Mutations in a minibinder against a Rieske protein

Target, a Rieske (2Fe-2S) protein from Gammaproteobacteria: MKVQAARVDDIAEGTSKCVKLDGLRILLVKEKGEIFALENKCPHFGLSMEKGPISNGNITCPWHGSSFDVKTGANVDWVNSVAGIALPRWSQKLVAMGKEPQAVRTFPVTVENGSVFVNTA

Starting binder, 64 residues: GPPLSEEDEEAIALAYAHNYYIARRNGASPEIVERARRYFERFVRYYRRRNPRLVERVLRIVEQ

This is the structural model for those sequences.
Amino acid sequence: MKVQAARVDDIAEGTSKCVKLDGLRILLVKEKGEIFALENKCPHFGLSMEKGPISNGNITCPWHGSSFDVKTGANVDWVNSVAGIALPRWSQKLVAMGKEPQAVRTFPVTVENGSVFVNTA
Amino acid sequence: GPPLSEEDEEAIALAYAHNYYIARRNGASPEIVERARRYFERFVRYYRRRNPRLVERVLRIVEQ
């Protein structure tokens, strides 16, 4: 089902906006003029990625530095920091607490007359 | 494997403490909170006599 989520102009280039739709927290990302929708739930701890930086088509979770392709949700890098402190690469699996890399759920987006619609079904 | 350097020991200790603190404070699922607790408690059990100052420090982080 298509649900109106936001206005295109409410989202600045290279930023994100969190909205709640049908009980889901959805992060709308504007990258190179396109709008993408991801579940606002990092697959590591399940926490919000809302304040994560967006660069080169990727969003980086602010909690442990996992990054994901904004178009596909595919994991790009996994758990590399905590509390702003970079971790040695050998420690990744320990800090991830045995959780393996996972993708973020994404949703189809349509833009009509300056309004963003998200298909949450 | 070989003993961790002092710097690596500190980094891992802080990571475990912050993971447990973050999970509890930010609404992670009960499964994630319990997993973070187990990793942290295993660290404390191993290091209590080996590096008591580090253990004391990370207990304060978890309890803040």

The target site combines loop residues, including Phe45, Leu47, Trp63, His64 and Met97, with a hydrophobic helical patch of Trp90, Leu94 and Val95. The binder's first helix runs from this patch to Trp63, and its second lies against Phe45, Met97 and Lys99. Below, residues numbered 41 or higher belong to the target, and the rest to the binder. All structures and binding effects here are computed, not measured.

Each variant is compared with its parent sequence, the best design up to that point.

1. Ser29Asp changes a serine in the loop between the binder's helices that has no stable target contact. Predicted binding is stronger, and this variant becomes the parent sequence. Asp29 forms a salt bridge with target Lys41 and a backbone-to-backbone hydrogen bond with Phe45, while binder Ala28 settles against Phe45 and Leu47. The benefit may owe as much to a better-seated loop as to the charge.

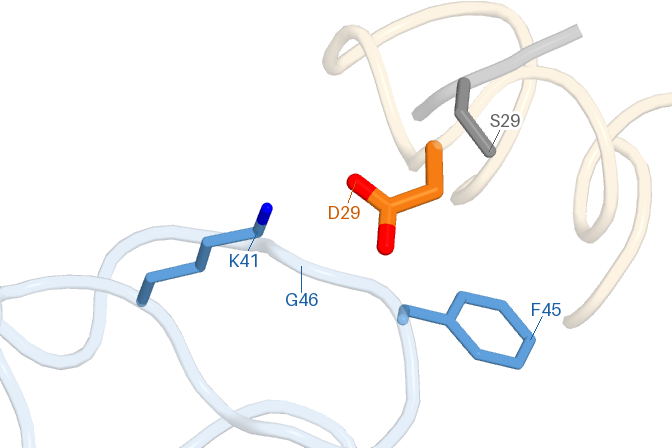
Ser29Asp, with the old side chain gray, the new one orange, and target Lys41, Phe45 and Gly46 blue. The close-ups each come from a single predicted structure, whose polar contacts are dashed; the description keeps to bonds found in a majority of the models.

2. Asp29Gly replaces the partner of target Lys41 and Phe45. In the second helix, Glu31Arg changes a residue that grazes Lys99, and Arg35Leu one that rests on Met97 and hydrogen-bonds to its backbone. Predicted binding is essentially unchanged, so the parent stays. Gly29 and Arg31 make no lasting contacts, Leu35 keeps only the packing, and binder Leu14 gains target Ile85. The lost polar bonds seem dispensable or offset here.

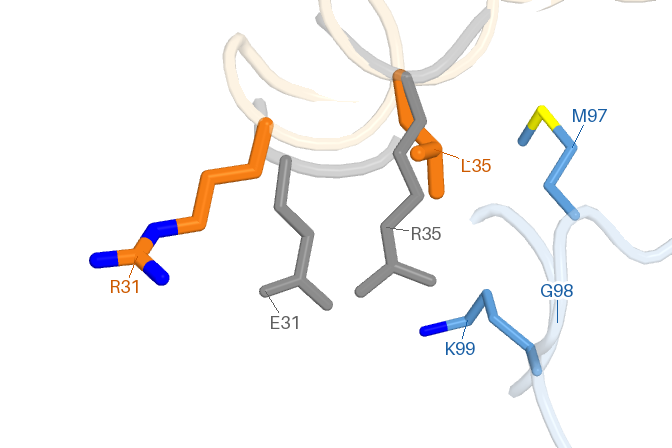
Arg35Leu and Glu31Arg beside target Met97, Gly98 and Lys99.

3. Leu4Asn and Ala36Val alter residues touching target Trp90 and Met97, respectively. Asn19Leu replaces a first-helix residue that lies against Phe45 and hydrogen-bonds to His64 and the Val95 backbone. The result is a large predicted loss, with no reliable bound model. Leucine cannot make the amide's hydrogen bonds, a plausible cause that is not isolated.

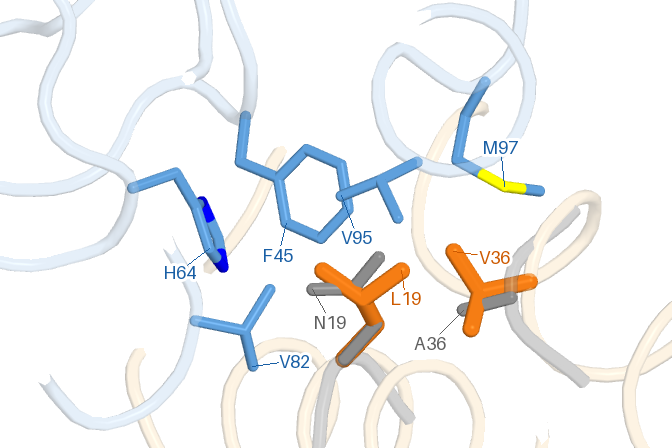
Asn19Leu and Ala36Val with target Phe45, His64, Val95 and Met97.

4. Glu10Arg reverses a charge on the first helix, at a position with no regular target partner. Predicted affinity stays about level, and the parent is kept. Arg10 finds no partner either, which probably explains the tolerance.

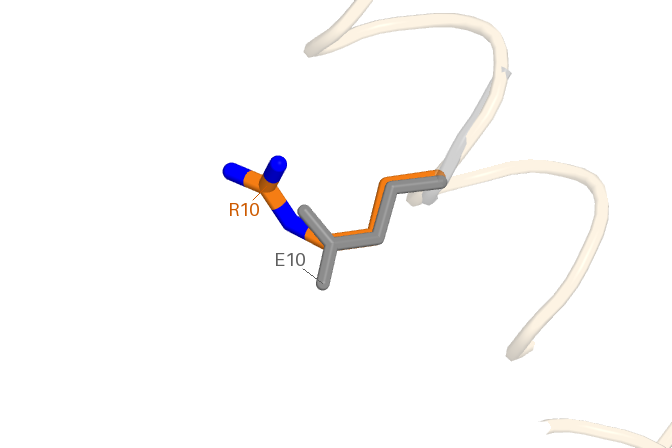
Glu10Arg, with no target residue near enough to draw.

5. Ala15Gly, Asn19Arg and Ala36Arg change an alanine that starts out against target Val95, the asparagine bonded to His64 and Val95, and the alanine on Met97. Predicted binding is far weaker, and the binder cannot be placed with confidence. Arginines may be too bulky for these positions, and glycine may loosen the first helix.

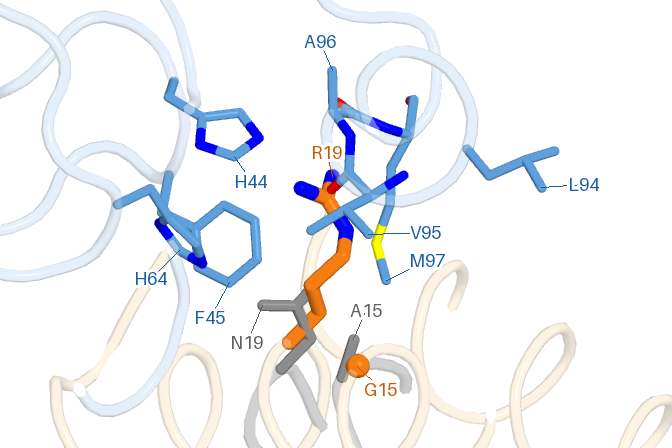
Asn19Arg and Ala15Gly laid onto the parent's pose, near target Phe45, His64, Leu94 and Val95.

6. Ile12Ala and Ala36Gly trim side chains touching target Leu94 and Met97. Asn19Phe replaces the partner of His64, and Ala28Arg the loop residue on Phe45 and Leu47. Predicted affinity decreases sharply. No dependable complex emerges, so lost hydrogen bonds, crowding and thinner packing all remain possible causes.

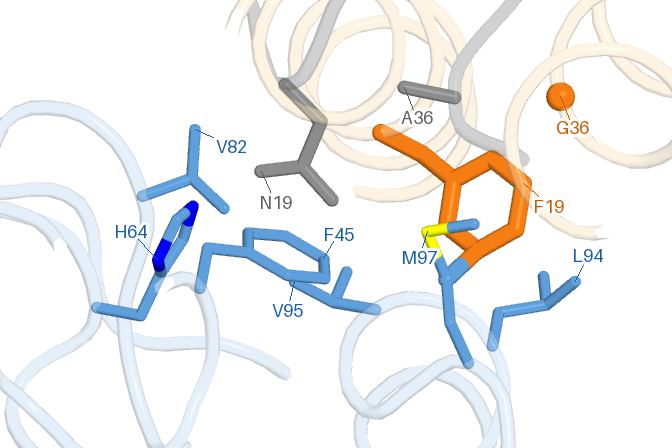
Asn19Phe and Ala36Gly among target Phe45, His64, Val95 and Met97.

7. Asn26His changes the end of the first helix, against target Leu47 and Trp63. Ile32Val shortens a side chain touching Phe45 and Lys99, and Arg35Glu replaces the arginine bonded to Met97. Predicted binding is reduced. His26 keeps both neighbors, but Val32 no longer reaches Lys99, and Glu35 touches Met97 without the hydrogen bond. The two second-helix mutations are the likelier causes.

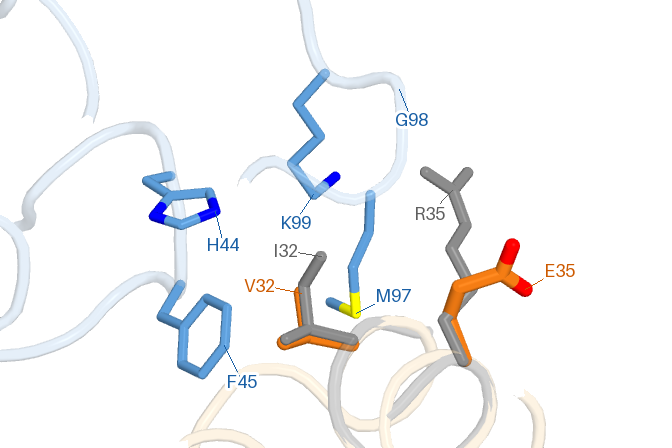
Ile32Val and Arg35Glu with target Phe45, Met97 and Lys99.

8. Asp8Trp enlarges a first-helix residue on target Trp90, Ala28Met lengthens the one on Phe45 and Leu47, and Arg35Ser shortens the one bonded to Met97. A large predicted loss follows, leaving the binding mode uncertain. The bigger side chains may not fit, though their effects cannot be separated from that of losing the arginine.

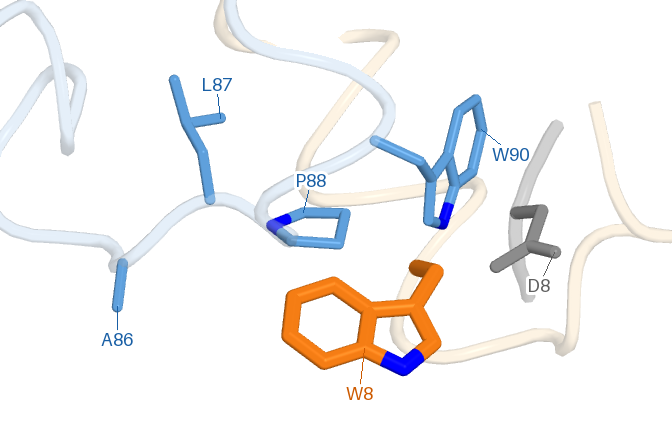
Asp8Trp near target Ala86, Leu87, Pro88 and Trp90.

9. Arg35Met alone replaces the arginine that lies along target Met97 and bonds to its backbone. Predicted binding is weaker. Met35 retains the packing but cannot donate the hydrogen bond, and binder Ile22 loses contact with target Phe45. In this parent, the bond may help hold the binder in position.

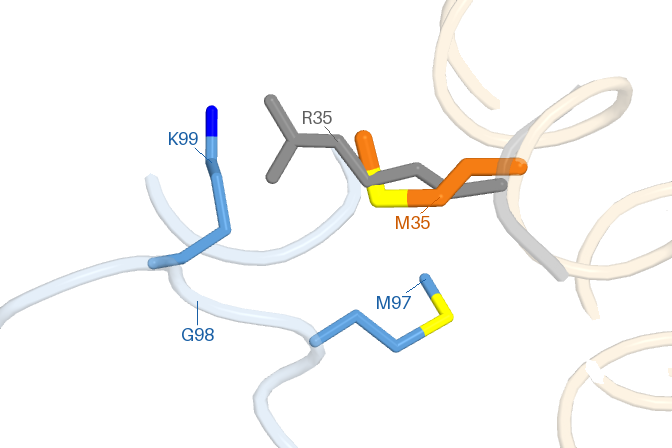
Arg35Met beside target Met97, Gly98 and Lys99.

10. Leu4Tyr changes the binder's N-terminal loop where it meets target Trp90. Ala15Glu replaces the alanine near Val95, and Ile32Asn the isoleucine on Phe45 and Lys99. Predicted binding is greatly reduced, and no trustworthy pose remains. Burying a charge at 15 or an amide at 32 against nonpolar groups is probably costly, but no single mutation can be blamed.

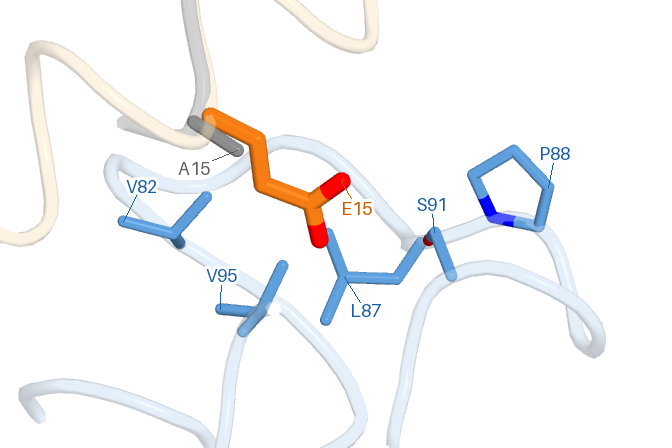
Ala15Glu laid onto the parent's pose, with target Val82, Leu87, Pro88, Ser91 and Val95.

11. Asn19Ile, Ala28Gly and Ile32Leu all alter residues around target Phe45, the first also bonded to His64 and Val95. Predicted affinity decreases steeply, and the modelled contacts are too uncertain to read. As with the other replacements of Asn19, losing its hydrogen bonds is a reasonable suspect.

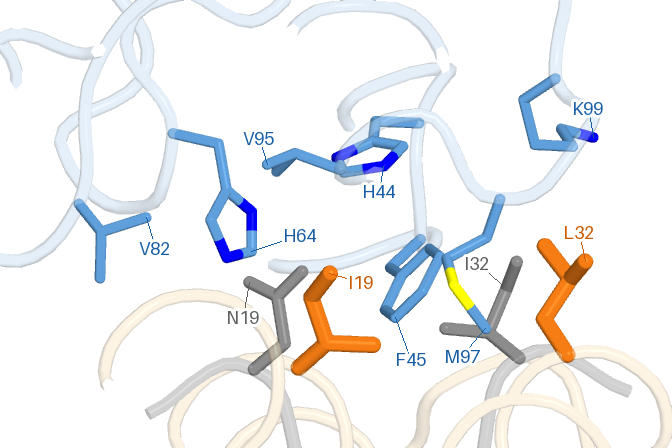
Asn19Ile and Ile32Leu with target Phe45, His64, Val95 and Lys99.

12. Gly27Pro changes a loop residue that only brushes target Leu47. The outcome is a predicted loss. Pro27 has no persistent contact, but so small a difference explains little. Proline's ring may prevent a turn shape that glycine allows.

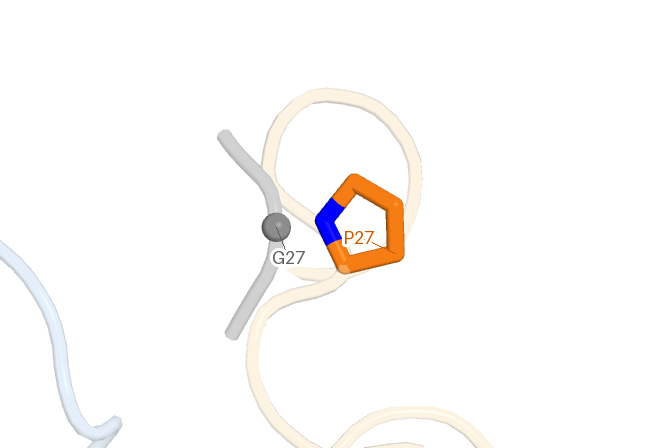
Gly27Pro, with no target residue in drawing range.

13. Asn26His, now alone, replaces the asparagine against target Leu47 and Trp63. Predicted binding is about the same, and the parent stands. His26 keeps both contacts, although binder Leu4 leaves target Trp90. Either side chain seems to suit this spot, which supports assigning the loss in variant 7 to its other mutations.

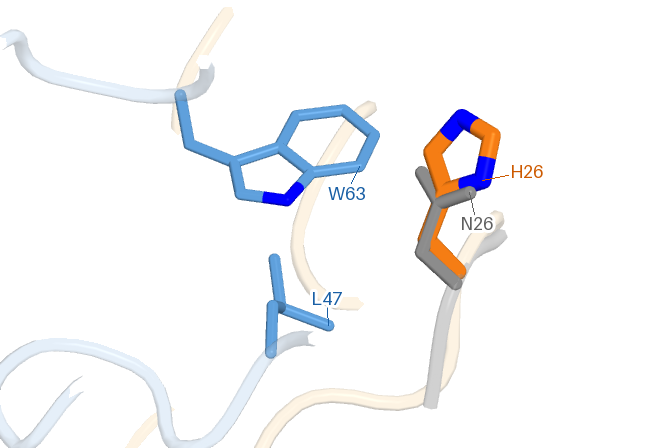
Asn26His next to target Leu47 and Trp63.

14. Ala11Ile enlarges a first-helix residue with no settled contact. It comes with Ile12Val, Asn26His and Tyr39Val, whose old side chains touch target Leu94, the Leu47 and Trp63 pair, and Met97, respectively. Predicted affinity increases, and all four are carried forward. Ile11 reaches Pro88, Val12 shifts to Trp90, His26 touches only Trp63, and Val39 stays on Met97. Binder His18 gains target Val82, while Ala36 loses Met97. Added nonpolar packing around Pro88 and Trp90 is a likely contributor, though the credit belongs to the set.

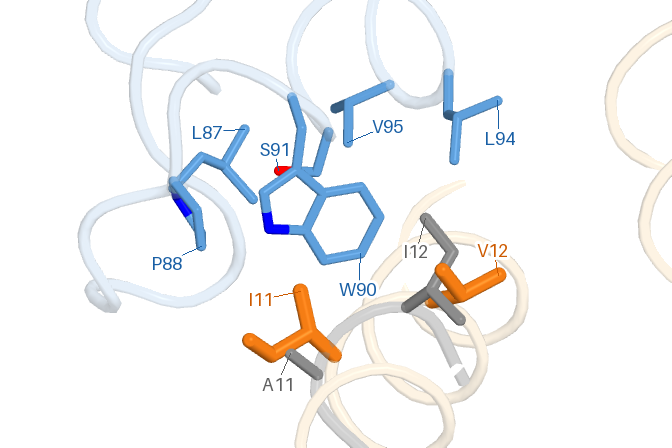
Ile12Val and Ala11Ile with target Leu87, Pro88, Trp90 and Leu94.

15. Asp8Ala removes a charge beside target Trp90, Ala15Ile enlarges an alanine now resting on Val82, and Asp29Val replaces the partner of Lys41 and Phe45. Together they give a predicted gain and a new parent sequence. Ala8 stays on Trp90, and Ile15 spans Leu87, Leu94 and Val95. Val29 gives up the salt bridge but keeps the backbone bond to Phe45 and adds packing there. Binder Ile11 also reaches Trp90, and His26 takes over Leu47 from Ala28. Fuller coverage of hydrophobic surface plausibly outweighs the lost charge pair.

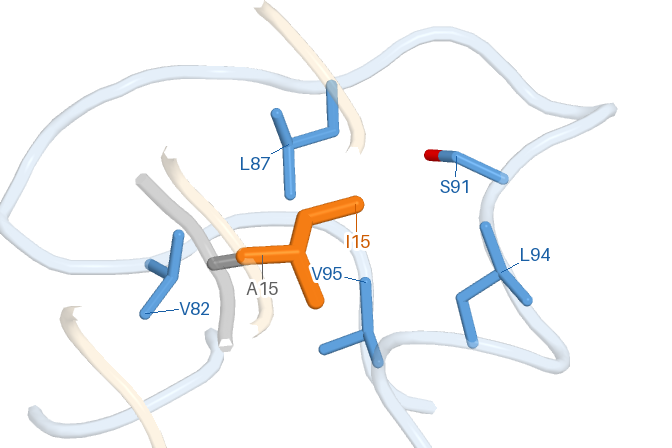
Ala15Ile among target Val82, Leu87, Ser91, Leu94 and Val95.

16. Arg35Met, in the new parent, again replaces the arginine that touches target Met97 and bonds to its backbone. Predicted binding is roughly unchanged, and the mutation is not adopted. Met35 keeps only the packing, as in variant 9, but binder Ile22 now stays on target Phe45. The remodelled interface may depend less on this hydrogen bond.

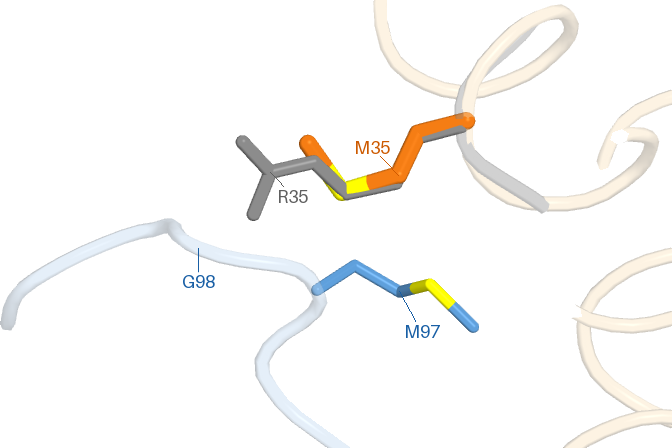
Arg35Met with target Met97 and Gly98.

The best design is variant 15, whose predicted binding is far stronger than that of the starting binder. It carries Asp8Ala, Ala11Ile, Ile12Val, Ala15Ile, Asn26His, Ser29Val and Tyr39Val.

Final binder: GPPLSEEAEEIVALIYAHNYYIARRHGAVPEIVERARRVFERFVRYYRRRNPRLVERVLRIVEQ

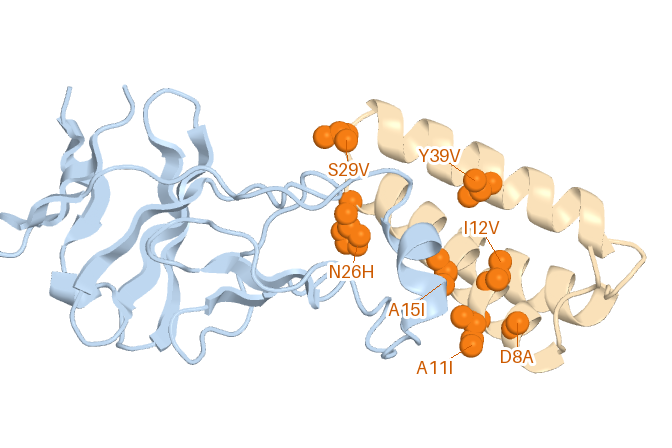
The final complex, with the target pale blue, the binder pale orange, and side chains that differ from the start as orange spheres.

The predictions favor a nonpolar face on the binder's first helix, with Ala8 and branched side chains at 11, 12 and 15 covering target Leu87, Pro88, Trp90, Leu94 and Val95. They also favor keeping Asn19, whose small amide bonds to target His64 and the Val95 backbone. Every variant lacking it shows a large predicted loss, although each has other mutations too.

Target Phe45 is best surrounded by nonpolar residues, here Ile22, Ala23, Ala28, Val29 and Ile32. At binder position 29, the predicted gains share a backbone bond to Phe45, and the salt bridge appears optional. Asparagine or histidine at 26 suits target Leu47 and Trp63. Against target Met97, Tyr16 and Val39 supply packing, and arginine is the safer choice at 35, though its advantage depends on context.

The predictions argue against proline at 27. Less firmly, because the evidence comes from combined mutations, they also disfavor glycine or glutamate at 15, a polar residue at 32, a bulky one at 8, and departures from alanine at 28 and 36.